The target was subunit R of a restriction endonuclease from a Bacteroidota bacterium, possibly a single domain of that protein.

Target sequence: MKSLQIQFRNYDFRFRKEKEEEKIFDIIRKKFVALTPEEFVRQNILHHLVFDKHYPKGLISIETGLKVFELNKRTDLIVFDKNAKPFLLIECKAPAIKVTQAVLDQVSRYNLKLKAPFIVVSNGNETLICKINFETEEYIFLQELPAIDGK

Starting minibinder, 86 residues: DAVEVLRRLAEQGIDSDDDARRVFHILREFIDEDRFDNIETLELGLRLLRRAIRVLARLGDDDLRFVLSNIYRQVRAELREARRRQ

The site centred on target P56 to E63, a stretch offering both nonpolar surface and backbone groups for hydrogen bonds. It also included F80, the loop that follows it, and I28 to K30. The binder met this surface mainly with helices 2 and 4. All structures were computer models, and effects on binding were predicted from them rather than measured.

With the starting design as the template, F24->T + R28->A + E29->N + R73->Q lowered computed binding. Binder F24 had rested against target L59, K82 and A84, and R28 against G58 and L59. The shorter replacements kept none of this packing, which probably mattered more than the mutations at peripheral positions 29 and 73.

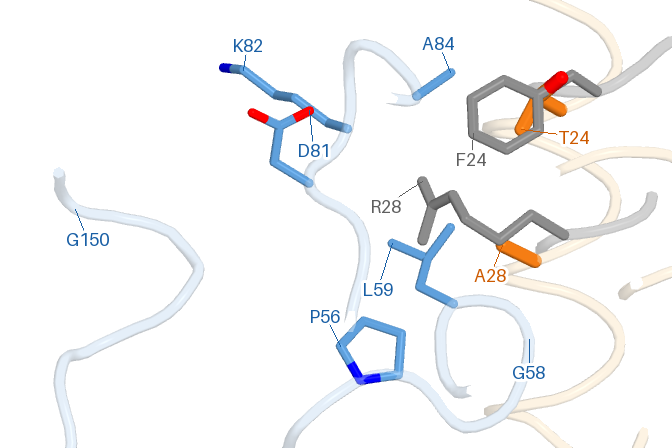
R28->A and F24->T near target G58, L59 and A84, with old side chains gray, new ones orange and target residues blue. Here and below, any dashes link polar atoms that lie close in one sampled model; some don't hold up in repeat predictions, and the text doesn't count them.

The variant F24->V + F66->R + N70->S + Y72->H was expected to be a much weaker binder. It could not be placed reliably, so its contacts were unknown. Binder F66 had lain against target V68, F69 and F80, a nonpolar patch likely to suit a charged arginine poorly.

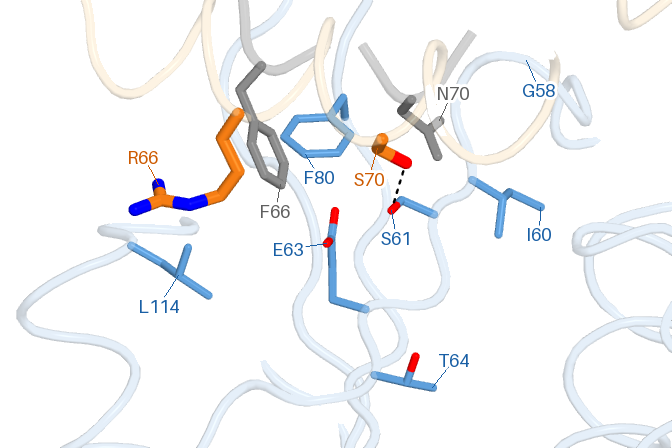
F66->R and N70->S beside target I60, S61 and F80.

For R21->Q + I31->E + F66->Y + A77->E, computed binding fell steeply, again without a dependable pose. Binder I31 had touched target K57 and G58, and A77 had touched K30. Glutamates there may have been costly to shield from water, even near lysines.

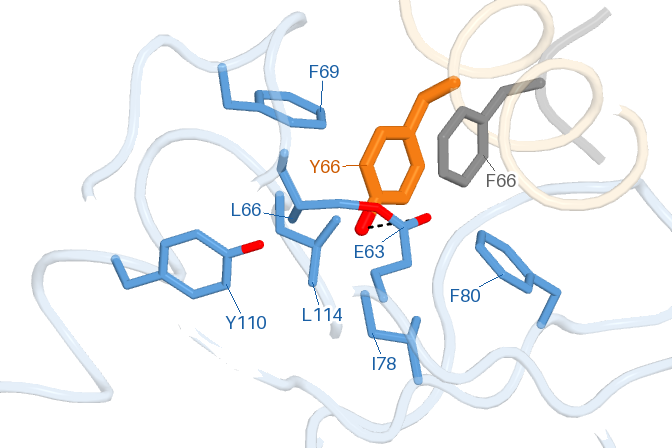
F66->Y among target F69, I78, F80 and L114.

F24->Y + R28->H brought computed binding down. Both new rings kept the old packing partners, and binder Y24 and H25 gained hydrogen bonds to the backbone of target D81 and K82, while binder D32 lost its bond to G58. These contacts did not readily explain the decline.

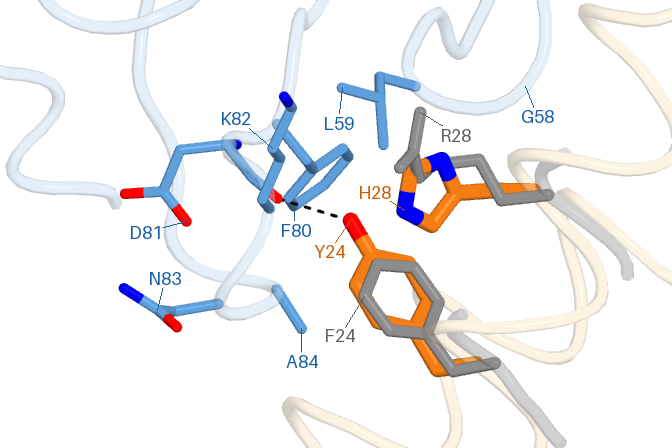
F24->Y and R28->H near target L59, D81 and K82.

A much weaker binder was predicted for H25->E + R28->A + F66->M + Q74->K. Binder K74 preserved the glutamine's contacts, but A28 only grazed target G58, M66 retained only F80, and A77 left K30. Thinner packing on both helices was a plausible cause.

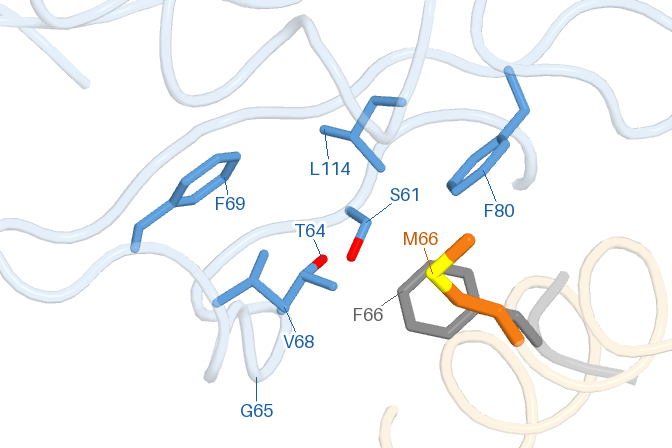
F66->M beside target V68, F69 and F80.

With R28->W + F66->W, computed binding went up, and this variant became the template. Binder W28 kept target G58 and L59 and extended to P56 and K82, as a broad, flat indole can. Binder W66 stayed on target F80 but exchanged its other partners for I78 and L114. Either tryptophan could have supplied the gain, which came despite loss of the bond from binder D32 to target G58.

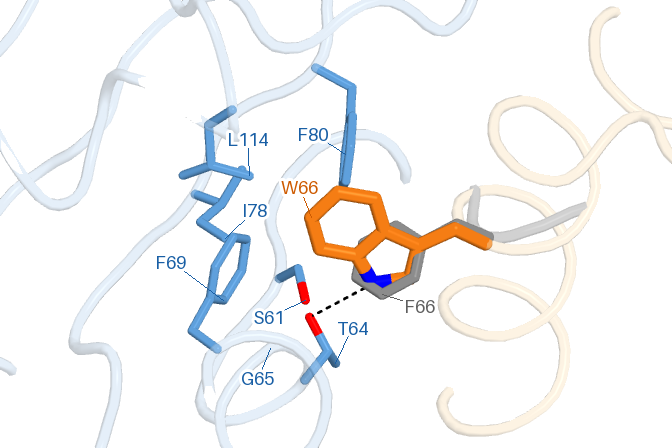
F66->W with target I78, F80 and L114.

On the new template, F24->L + D32->E + V67->S + N70->G sharply reduced computed binding and left the pose uncertain. Binder F24 and V67 had flanked target A84, while D32 and N70 had bonded to the backbone of K57 and I60. Both kinds of contact were put at risk, and glycine may also have loosened helix 4.

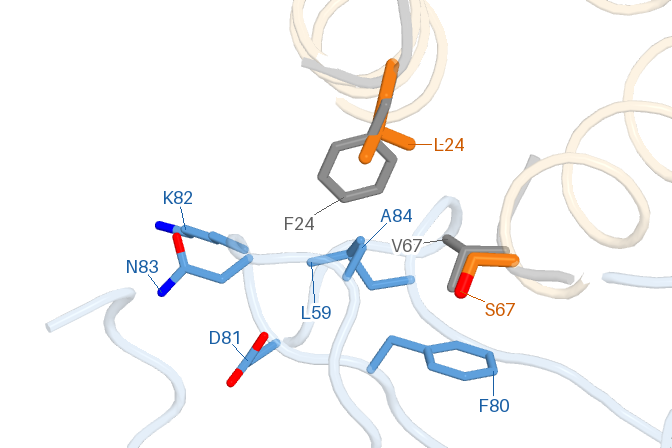
F24->L and V67->S, laid onto the template's pose, near target L59, F80 and A84.

I31->V + W66->R + N70->S + Q74->R was expected to bind far more weakly. Binder V31 lost target K57, R66 lost I78 and F80, and S70 bonded to S61 but no longer to I60. Binder R74 kept its backbone bonds, and salt bridges formed elsewhere, but these apparently could not replace the lost packing.

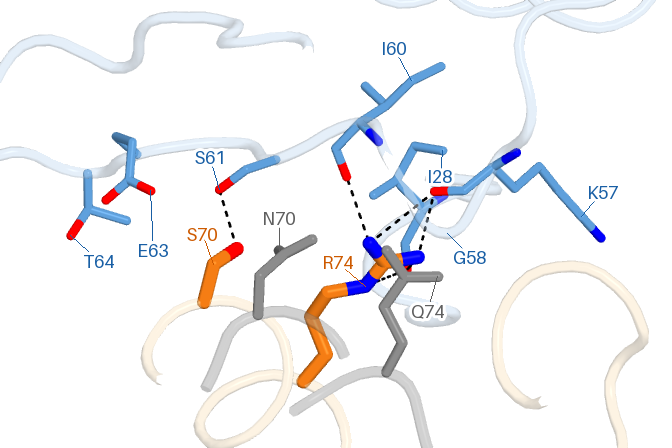
Q74->R and N70->S beside target I28, K57, I60 and S61.

Computed binding dropped heavily with F30->L + V67->L, and no reliable complex emerged. Binder V67 had fitted against target F80 and A84, where leucine may have been too large. Binder F30 had no lasting target contact but might have supported the fold, so the cause remained open.

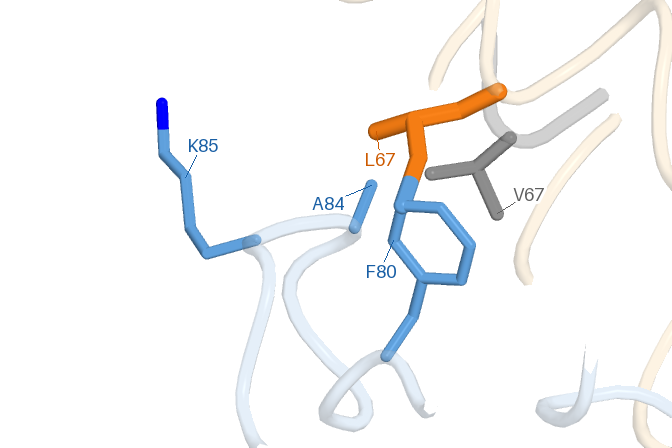
V67->L next to target F80, A84 and K85.

The combination F24->L + D32->K + D34->V + E78->M gave a much weaker predicted binder that could not be positioned with confidence. It removed the acids that paired binder D34 with target K57 and binder E78 with target K30. The added lysine near K57 may have turned attraction into repulsion.

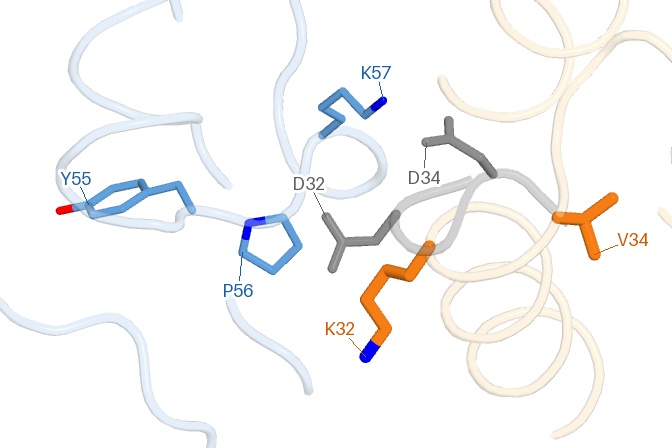
D32->K and D34->V, superimposed on the template's pose, by target Y55, P56 and K57.

After F24->Y + D32->M + D63->M + R80->M, computed binding went down. Binder Y24 bonded to the backbone of target D81 but left L59, and although M32 and M63 found new nonpolar partners, position 32 lost its bond to K57. The pose shifted, drawing binder W28 off target P56 and G58, which suggested that D32 had helped hold helix 2 in place.

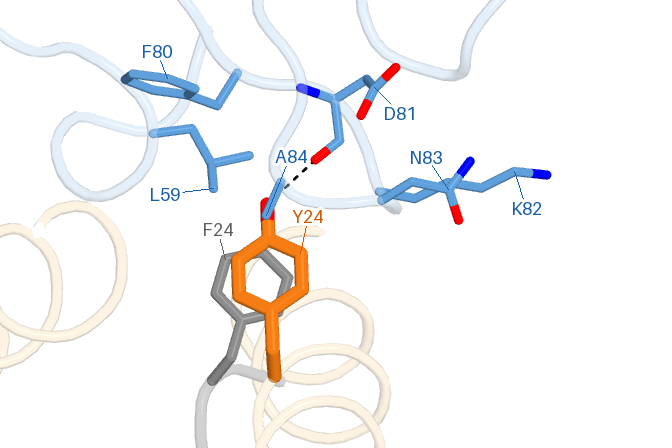
F24->Y near target L59, D81 and A84.

F24->V + W28->A + F30->L + N70->S sent computed binding far down. Binder S70 held the backbone bond to target I60, but V24 reached only A84, and A28 gave up P56 and K82. The small side chains probably left too much of this surface uncovered.

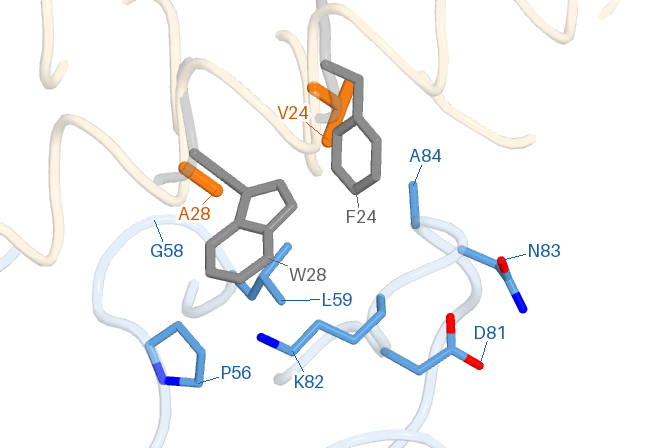
W28->A and F24->V facing target P56, L59, K82 and A84.

I31->V + W66->M left computed binding about level, and the template was retained. Binder V31 still touched target K57 and G58, while flexible M66 kept F80 and traded I78 and L114 for L66 and F69. An aromatic ring therefore seemed dispensable at position 66.

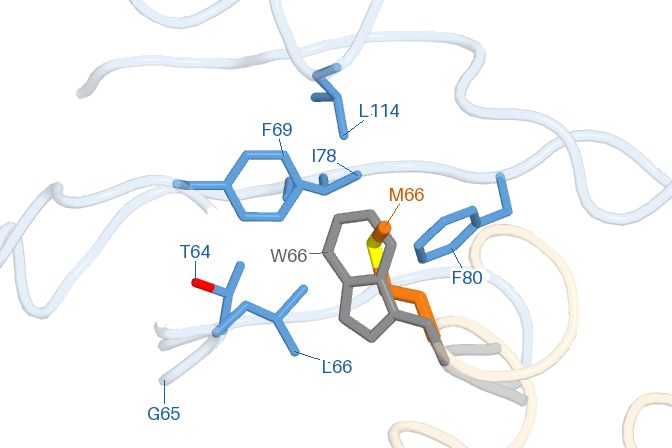
W66->M among target L66, F69, F80 and L114.

The variant I31->V + W66->M + N70->S + R85->A was expected to be a stronger binder and became the template. Binder S70 kept the asparagine's hydrogen bonds to target I60 and S61, and M66 lay against E63 and F80. Binder R73 gained a salt bridge to target E63, while D63 and L64 reached P86 and A84. Comparison with the preceding variant pointed to the added pair, N70->S + R85->A. Since position 85 made no stable target contact, one reading was that the shorter serine let helix 4 settle closer.

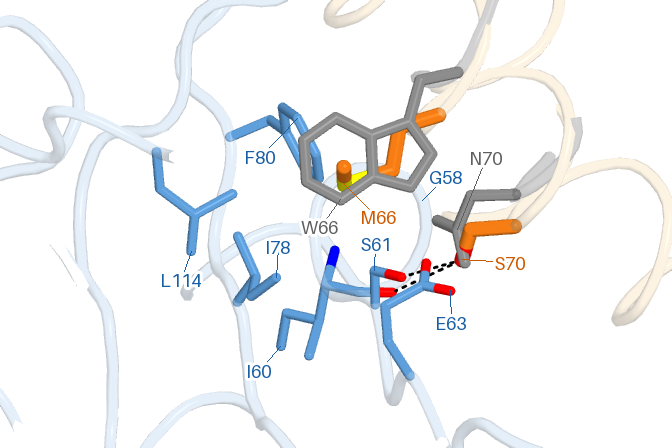
W66->M and N70->S with target I60, S61, E63 and F80.

R21->Y + M66->I caused a large fall in computed binding. Binder R21 had bonded to the backbone of target N83, despite the like charge of nearby K85, whereas Y21 merely brushed that loop. Binder I66 kept the methionine's partners, yet V67 lost target A84 and Q74 its bond to I60, perhaps because the branched isoleucine disturbed the seating of the helix.

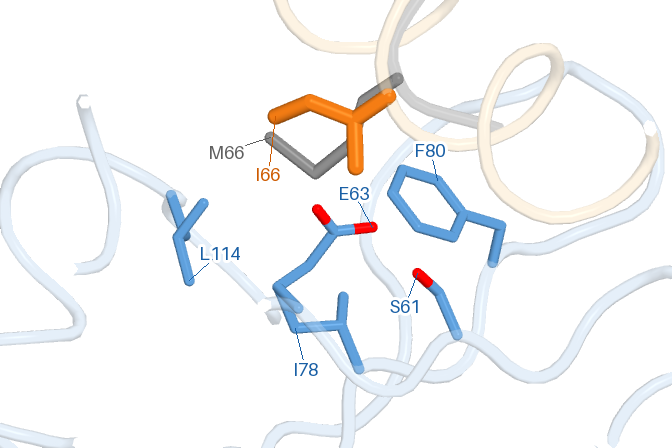
M66->I beside target E63 and F80.

With D32->R + S70->Y, the design was expected to bind much more weakly, and its placement was unresolved. Both original residues had bonded to the target backbone. Tyrosine was probably too bulky beside target I60 and S61, and arginine would have brought positive charge toward K57.

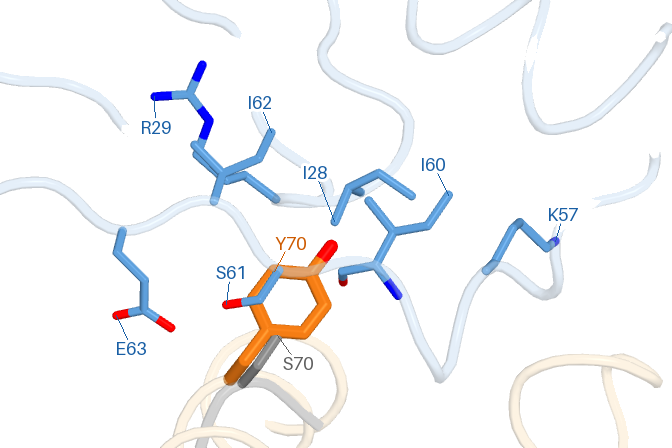
S70->Y, overlaid on the template's pose, near target I60, S61 and I62.

For W28->M + V31->Y + D63->L + R73->K, computed binding went down steeply. Binder M28 lost target P56 and G58, K73 did not keep the salt bridge to E63, and S70 lost its bond to S61. Binder Y31 held the valine's partners and L63 added target F69, apparently too little to compensate.

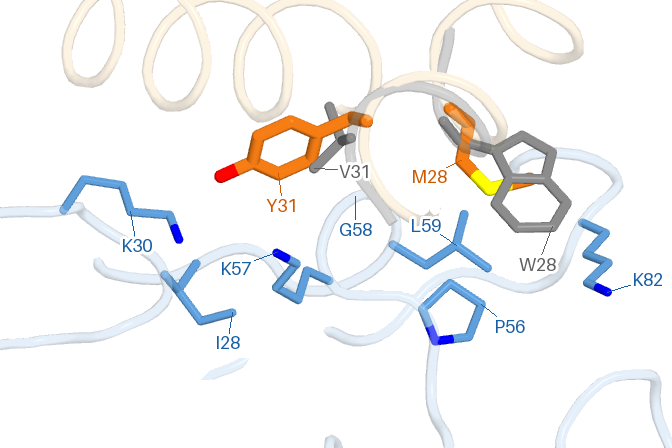
W28->M and V31->Y along target P56, K57, G58 and L59.

The best design overall carried R28->W + I31->V + F66->M + N70->S + R85->A. Its interface was modelled with confidence, and it was expected to be a much stronger binder than the starting design.

Final sequence: DAVEVLRRLAEQGIDSDDDARRVFHILWEFVDEDRFDNIETLELGLRLLRRAIRVLARLGDDDLRMVLSSIYRQVRAELREARRAQ

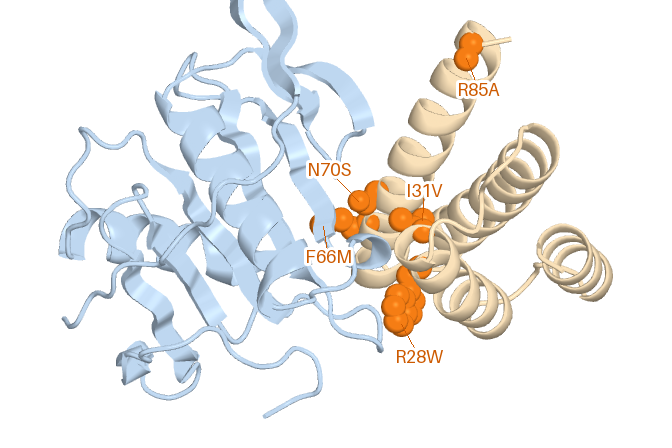
The final complex, with the target pale blue, the binder pale orange and side chains that differ from the start as orange spheres.

Taken together, the predictions favored broad aromatic side chains on binder helix 2, with F24 and W28 covering target L59 and its neighbouring loops, and valine or isoleucine at 31. On helix 4 they favored methionine or tryptophan at 66 and valine at 67, both against target F80. Binder R21, D32, S70 and Q74 supplied hydrogen bonds to the target backbone, although serine at 70 featured in a gain only when the surrounding packing was preserved. Binder D34, E78 and R73 complemented the charges of target K57, K30 and E63.

The predictions disfavored variants with small residues at binder positions 24 and 28, tyrosine at 24, arginine at 66, glycine or tyrosine at 70, or replacements for F30, D32 and V67. Because mutations were always tested in groups, these preferences remained inferences about individual positions.